Scientist: The surface this nanobody covers is a largely acidic patch of helices and an adjoining loop on a hydrolase from Oceanobacillus.

The target sequence is: MDTHNIYYVTIDTKEIRTFSVPDNEIEFEIKATDEQVLEIKEIFSRLDKESKNAMKYIGFKPFDEWGADDERDSYKEDINNLFSIIKKLGTKDTQRKLSEMGINNS

The starting nanobody is: EVQLVESGGGLVQTGDSLRLSCAASGSTLIILSMAWFRQAPGKQRELVARVSNSGITKYADFAKVRFTISRDTAKQTVYLQMSSLRPEDTAVYYCAVRGYLGDYWGQGTQVTVSS

Backbone model:
Amino acid sequence: MDTHNIYYVTIDTKEIRTFSVPDNEIEFEIKATDEQVLEIKEIFSRLDKESKNAMKYIGFKPFDEWGADDERDSYKEDINNLFSIIKKLGTKDTQRKLSEMGINNS
Amino acid sequence: EVQLVESGGGLVQTGDSLRLSCAASGSTLIILSMAWFRQAPGKQRELVARVSNSGITKYADFAKVRFTISRDTAKQTVYLQMSSLRPEDTAVYYCAVRGYLGDYWGQGTQVTVSS
């Protein structure tokens, strides 16, 4: 679990690879553990559900001892958290890419 | 894995104040929400207060007036300021964090309020 590996994340396609793929899309190189990769995959899963039908998602939520959530901002929050993770785990190449895009909020 | 370090519990008198703190650590965790729960002897664990990553708070009815939850995002630390403590506030208070992969719980800190 503490072993770090290099992964390549493409946000538009919601893919995580162990190798770089030459294409027109921006990919972000990160150094991550398996648990951190699972965290990103869970965010991708949530983003898919949120974009398809927010009302359908609400209708199947179980009771939660933490109380009900406000789902109106969850998509925006999940996007922001995804970029926060990419910034935190990003290699120097990723930091350069984020800076060039104006995303780096250092 | 998230590690939770709780502090601030103890024995106090009715009417006193206490401040609980809980620091979360882990190399890569996104914390969606932080919360305090409590469990009195013979009772079910109940939410005291929670605060989201964006700062939205929710309180149990018994806590709305006397307790304040706050979060230091830079330190990933949550606080519970408890005022006007009463004997019925006696409980083990648990720090909890919610991440994308599940919920994590502290071991709890005892708060005892004597008459």

How do they meet?

Colleague: The structures and binding effects here all come from computation, and none is measured. Numbering runs sequentially along each chain, with no antibody scheme. The binder's variable loops CDR1 and CDR3 reach the helices, while framework and CDR residues gather around Trp66 in the target's loop.

Scientist: What does p.Ser33Lys in CDR1 do?

Colleague: Predicted affinity increases, and this candidate becomes the incumbent, the design that later changes build on. Serine rests against target Trp66. Lysine keeps that contact and adds a salt bridge to target Asp69, so its reach and positive charge probably suit this acidic loop.

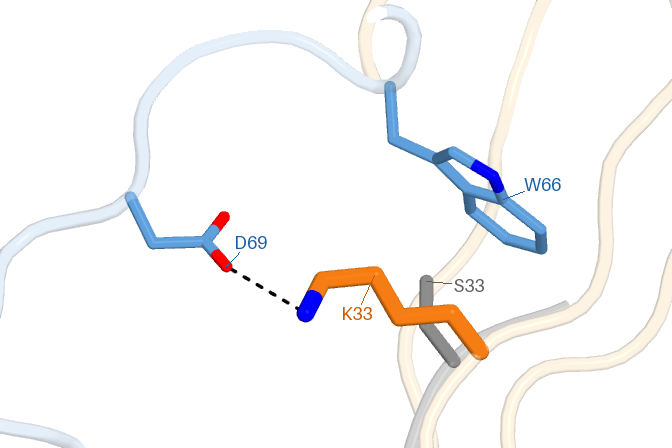
The change p.Ser33Lys is shown with the old side chain in gray, the new one in orange, and target Trp66 and Asp69 in blue. These views use one predicted model apiece and draw its polar contacts as dashes; only those that persist from model to model count as bonds in the text.

Scientist: And p.Leu101His, in CDR3?

Colleague: It ranks far lower than the incumbent. Leucine lies against target Leu38 and Glu39, whereas histidine meets Leu38 and Glu42. Binder Lys58 also loses its hydrogen bond to the backbone of target Ala68, and binder Tyr100 leaves target Glu42. A polar ring may fit beside Leu38 less well than a branched hydrocarbon does.

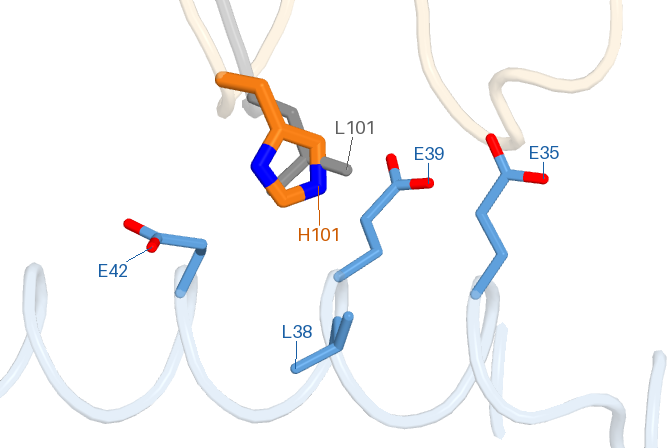
Target Glu35, Leu38, Glu39 and Glu42 appear with p.Leu101His.

Scientist: How does p.Ile30Ser in CDR1 fare?

Colleague: Predicted binding is much weaker. Isoleucine nestles against target Asn81 and Ile85, and its backbone hydrogen-bonds to target Glu39. The serine candidate cannot be placed reliably, so its contacts are unknown, but losing nonpolar bulk against the helix is a plausible cause.

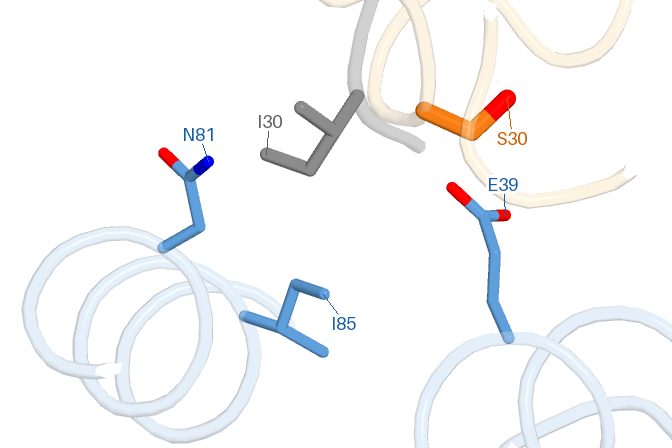
The p.Ile30Ser candidate is laid onto the incumbent's pose beside target Glu39, Asn81 and Ile85.

Scientist: What about p.Leu32Phe in the same loop?

Colleague: The modelled interaction gets weaker. Leucine only grazes target Arg46, Glu77 and Asn81, and phenylalanine grazes Arg46 and Asn81. Binder Ser52 and Ser54 gain hydrogen bonds to target Glu77, and binder Ile56 meets target Asp73, while binder Tyr100 loses target Glu42. These mixed shifts do not clearly explain the decline.

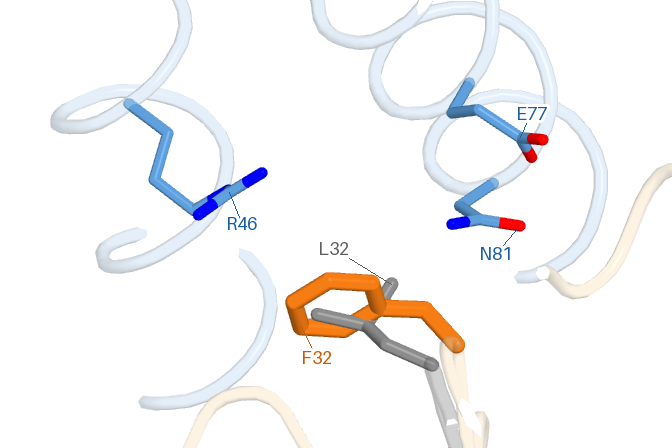
The change p.Leu32Phe is drawn with target Arg46, Glu77 and Asn81.

Scientist: Also in CDR1, what comes of p.Ser27Thr?

Colleague: It ranks about level with the incumbent and is not kept. Serine has no consistent partner, while threonine hydrogen-bonds to target Glu35. That bond may merely replace one with water, bringing little net gain.

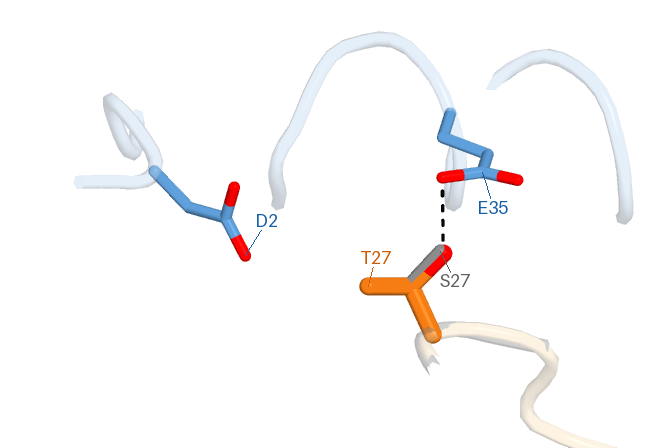
Target Asp2 and Glu35 are shown with p.Ser27Thr.

Scientist: In CDR2, what happens with p.Arg50Trp?

Colleague: This candidate is expected to be a much weaker binder. Arginine hydrogen-bonds to the target backbone at Trp66 and Ala68 and forms a salt bridge with Asp69. Tryptophan lies against Trp66 and keeps the bond to its backbone, but loses the others. The binder shifts, and its Leu47, Lys58 and Trp105 lose their contacts with target Trp66, Ala68 and Glu65, respectively. A bulky neutral ring apparently cannot replace arginine's charge and hydrogen bonding.

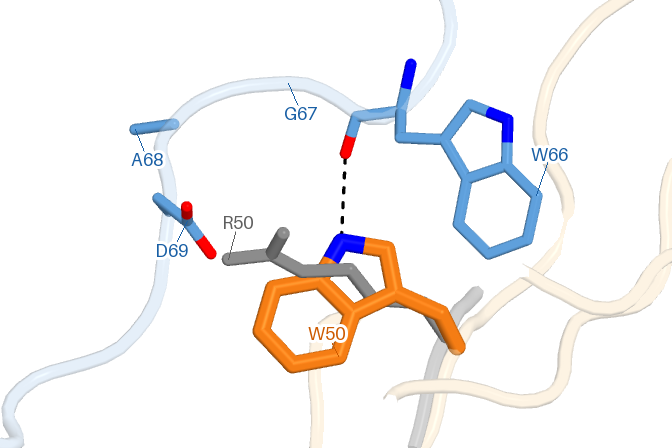
The change p.Arg50Trp appears beside target Trp66, Gly67, Ala68 and Asp69.

Scientist: And p.Asp103Met in CDR3?

Colleague: Predicted affinity decreases sharply. Both side chains touch target Trp66, but with methionine, binder Arg45 loses its salt bridge to target Glu65, and binder Arg50 and Lys58 lose their hydrogen bonds to the backbone of target Ala68. Aspartate may help hold the arrangement around the target's loop.

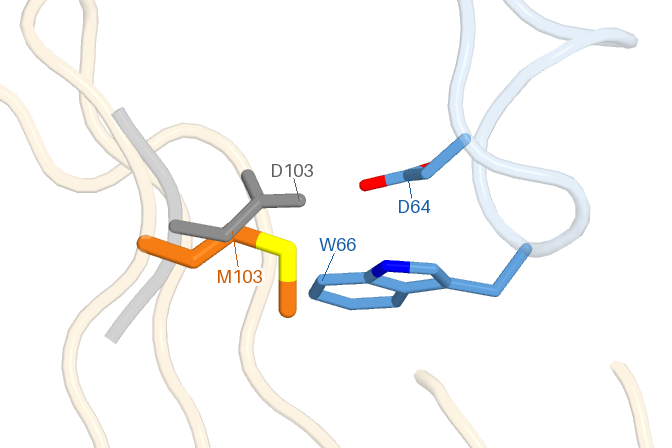
Target Asp64 and Trp66 accompany p.Asp103Met.

Scientist: What does p.Tyr100Phe, also in CDR3, do?

Colleague: It ranks far lower. Tyrosine sits among target Glu39, Glu42, Ile43, Arg46, Asp78 and Asn81, hydrogen-bonding to Asp78 and Asn81. No dependable arrangement emerges for the phenylalanine candidate. Since only the hydroxyl is removed, that group probably helps seat the ring between the helices.

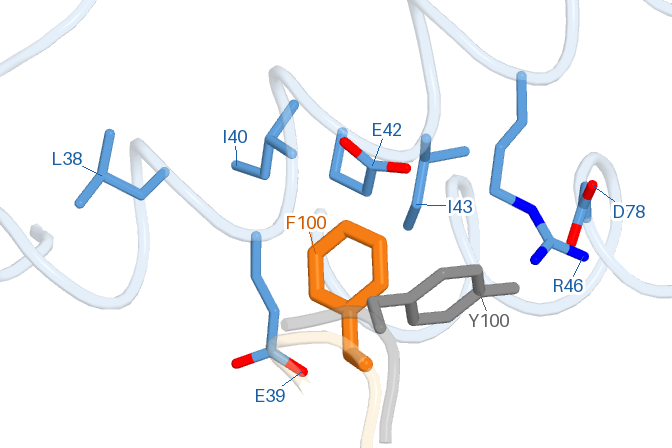
The p.Tyr100Phe candidate is overlaid on the incumbent's pose, with target residues including Glu39, Ile43, Arg46 and Asp78.

Scientist: How about p.Val97Ile, at the start of CDR3?

Colleague: Predicted binding is essentially unchanged, and valine stays. Either residue only brushes target Trp66, so the extra carbon seems to find nothing useful to touch.

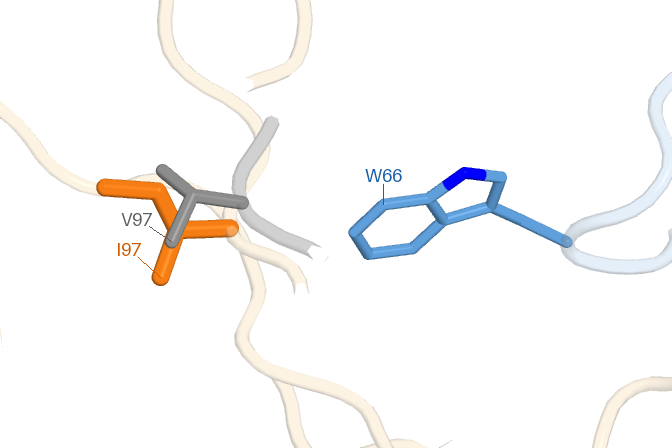
The change p.Val97Ile is shown near target Trp66.

Scientist: Back in CDR1, what follows from p.Leu32Pro?

Colleague: The modelled interaction gets stronger, making this the incumbent, with Pro32 alongside Lys33. Leucine skims target Arg46, Glu77 and Asn81, and proline skims only Asn81. Elsewhere, the backbone of binder Leu29 gains a hydrogen bond to target Lys88, and binder Ser52 gains one to target Glu77. Against that, binder Leu29 and Ile30 lose their contacts with target Glu39, binder Asp103 leaves target Trp66, and binder Lys33 approaches the similarly charged target Arg46.

Proline restricts the backbone and may settle CDR1 into a more suitable shape. The Ser52 bond alone is an unlikely explanation, because it also appears with phenylalanine here.

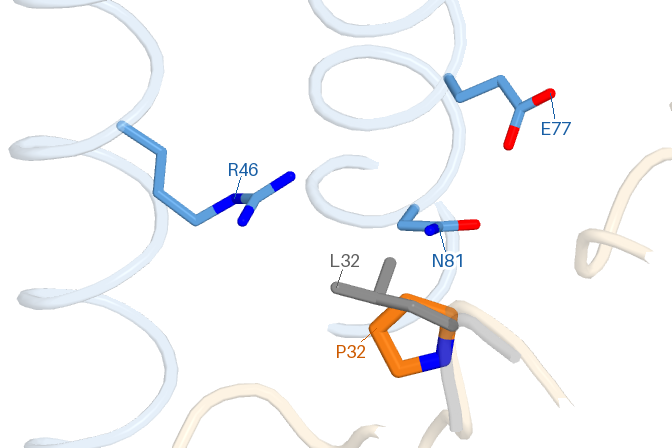
Target Arg46, Glu77 and Asn81 are drawn around p.Leu32Pro.

Scientist: On that incumbent, what does p.Arg98Gly in CDR3 do?

Colleague: Predicted binding is far weaker. Arginine forms a salt bridge with target Asp64 and leans on target Trp66, while the glycine candidate has no trustworthy placement. Removing the side chain may leave a gap beside Trp66 and make CDR3 too flexible.

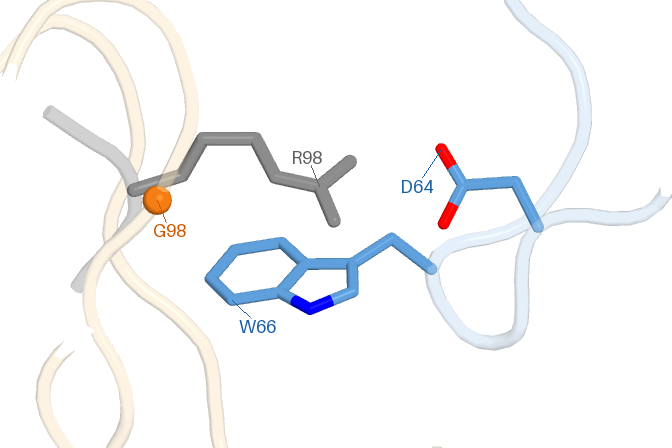
The p.Arg98Gly candidate is superimposed on the incumbent's pose near target Asp64 and Trp66.

Scientist: And p.Asn53Phe in CDR2?

Colleague: Predicted affinity decreases. Asparagine hydrogen-bonds to target Asn81, whereas phenylalanine just rests against it. The target's amide seems to prefer a polar partner.

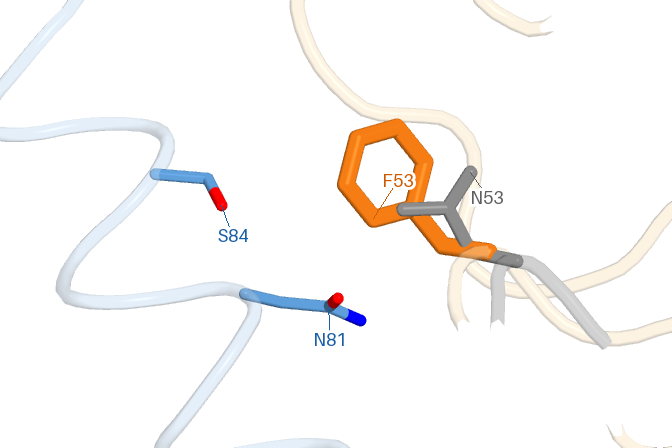
The change p.Asn53Phe appears with target Asn81 and Ser84.

Scientist: What about p.Val97Thr in CDR3?

Colleague: The ranking hardly moves, so the incumbent stands. Threonine, like valine, makes only glancing contact with target Trp66. Together with the isoleucine result, this suggests the position tolerates modest differences in size and polarity.

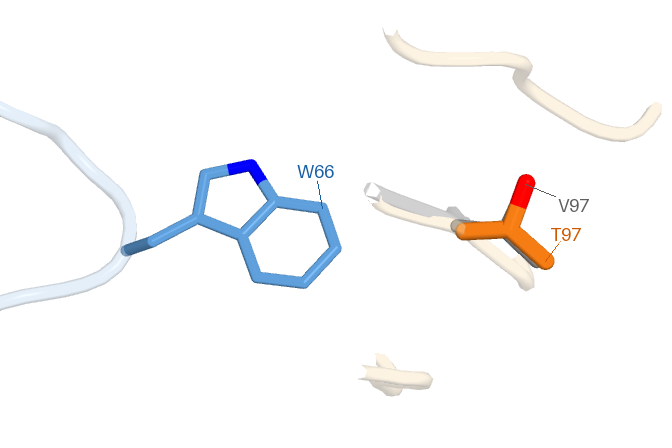
Target Trp66 is drawn beside p.Val97Thr.

Scientist: How does p.Arg98Lys in that loop compare?

Colleague: Predicted affinity stays about the same, and arginine is retained. Lysine still lies against target Trp66 but lacks the salt bridge to Asp64, and binder Tyr100 loses its packing against target Asp78. Set beside glycine, this suggests that a long, positive side chain next to Trp66 matters more than that particular salt bridge.

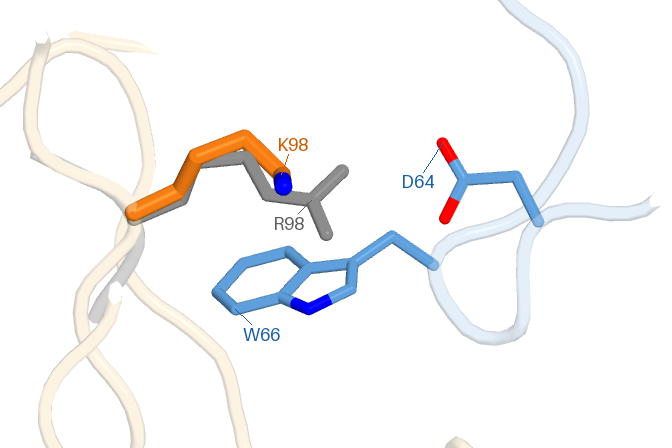
The change p.Arg98Lys is shown with target Asp64 and Trp66.

Scientist: What does p.Tyr100Phe do now that the binder carries Pro32?

Colleague: It is expected to be a weaker binder than the incumbent. Here tyrosine contacts target Glu42, Ile43, Arg46, Asp78 and Asn81. Phenylalanine instead sits against Glu39, Ile43, Asn81 and Ile85, with a backbone hydrogen bond to Arg46, and lacks tyrosine's bonds to Asp78 and Asn81. Binder Ile30 gains contact with target Ser84 and Lys88, binder Leu29 loses target Ile85 and its bond to Lys88, and binder Lys33 no longer lies near target Arg46. The penalty is milder than before, but both comparisons point to the hydroxyl.

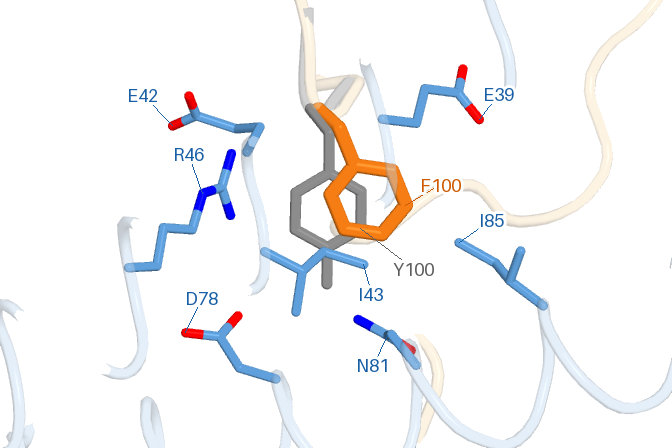
The change p.Tyr100Phe is drawn among target Glu39, Glu42, Ile43, Arg46, Asp78, Asn81 and Ile85.

Scientist: And p.Tyr100Asp at the same position?

Colleague: The modelled interaction gets much weaker, and the candidate's position on the target is too uncertain to describe. Aspartate is probably too short to reproduce tyrosine's packing and hydrogen bonds, and it would bring negative charge near target Glu42 and Asp78.

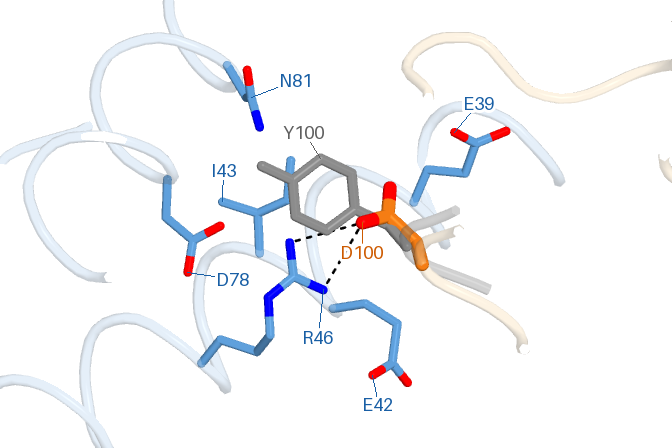
The p.Tyr100Asp candidate is laid over the incumbent's pose with target Glu39, Glu42, Ile43, Arg46, Asp78 and Asn81.

Scientist: What comes of p.Ser52Lys in CDR2?

Colleague: It ranks lower. Serine hydrogen-bonds to target Glu77, while lysine touches it without forming a salt bridge. Binder Arg50 loses its bond to the backbone of target Ala68, and binder Ile56 leaves target Asp73, although binder Lys33 is no longer close to target Arg46. Lysine may be too long here to use the opposite charge nearby.

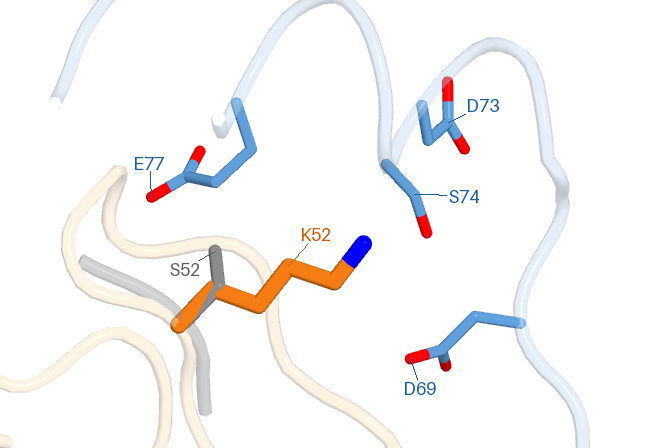
Target Asp69, Asp73, Ser74 and Glu77 appear with p.Ser52Lys.

Scientist: Which design ranks highest overall?

Colleague: The one carrying p.Leu32Pro and p.Ser33Lys. It is expected to be a much stronger binder than the starting nanobody, with moderate confidence in its predicted interface.

Its sequence is: EVQLVESGGGLVQTGDSLRLSCAASGSTLIIPKMAWFRQAPGKQRELVARVSNSGITKYADFAKVRFTISRDTAKQTVYLQMSSLRPEDTAVYYCAVRGYLGDYWGQGTQVTVSS

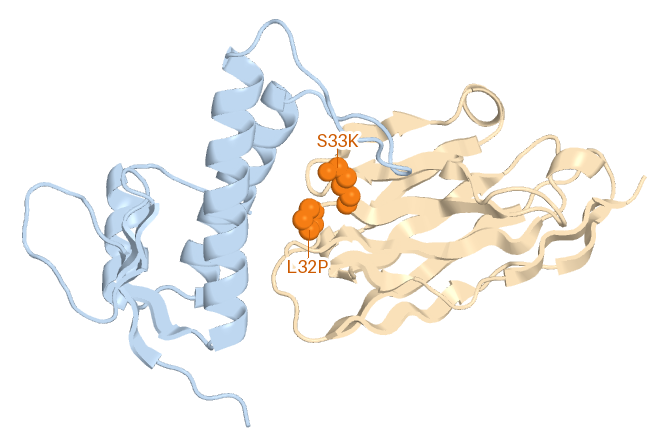
The whole final complex shows the target in pale blue and the binder in pale orange, with the side chains from p.Leu32Pro and p.Ser33Lys as orange spheres.

Scientist: So what does this target want from a binder?

Colleague: At the target's acidic loop, the predictions favor long, positive side chains around Trp66. Binder Lys33 and Arg50 pair with target Asp69, and position 98 accepts arginine or lysine. Binder Asp103 is favored over methionine, perhaps as indirect support.

On the helices, they favor binder Tyr100, with its ring for packing and its hydrogen bonds to target Asp78 and Asn81, along with nonpolar binder Ile30 and Leu101. Proline suits binder position 32, possibly by shaping CDR1, and the binder's small polar Ser52 and Asn53 suit target Glu77 and Asn81.

The modest changes at binder positions 27 and 97 make little predicted difference. The predictions disfavor aromatic replacements at 32, 50 and 53, stripping down the side chains at 30, 98 and 100, and histidine at 101. They also disfavor lysine at 52: even on this acidic surface, added positive charge seems to help only where the side chain fits.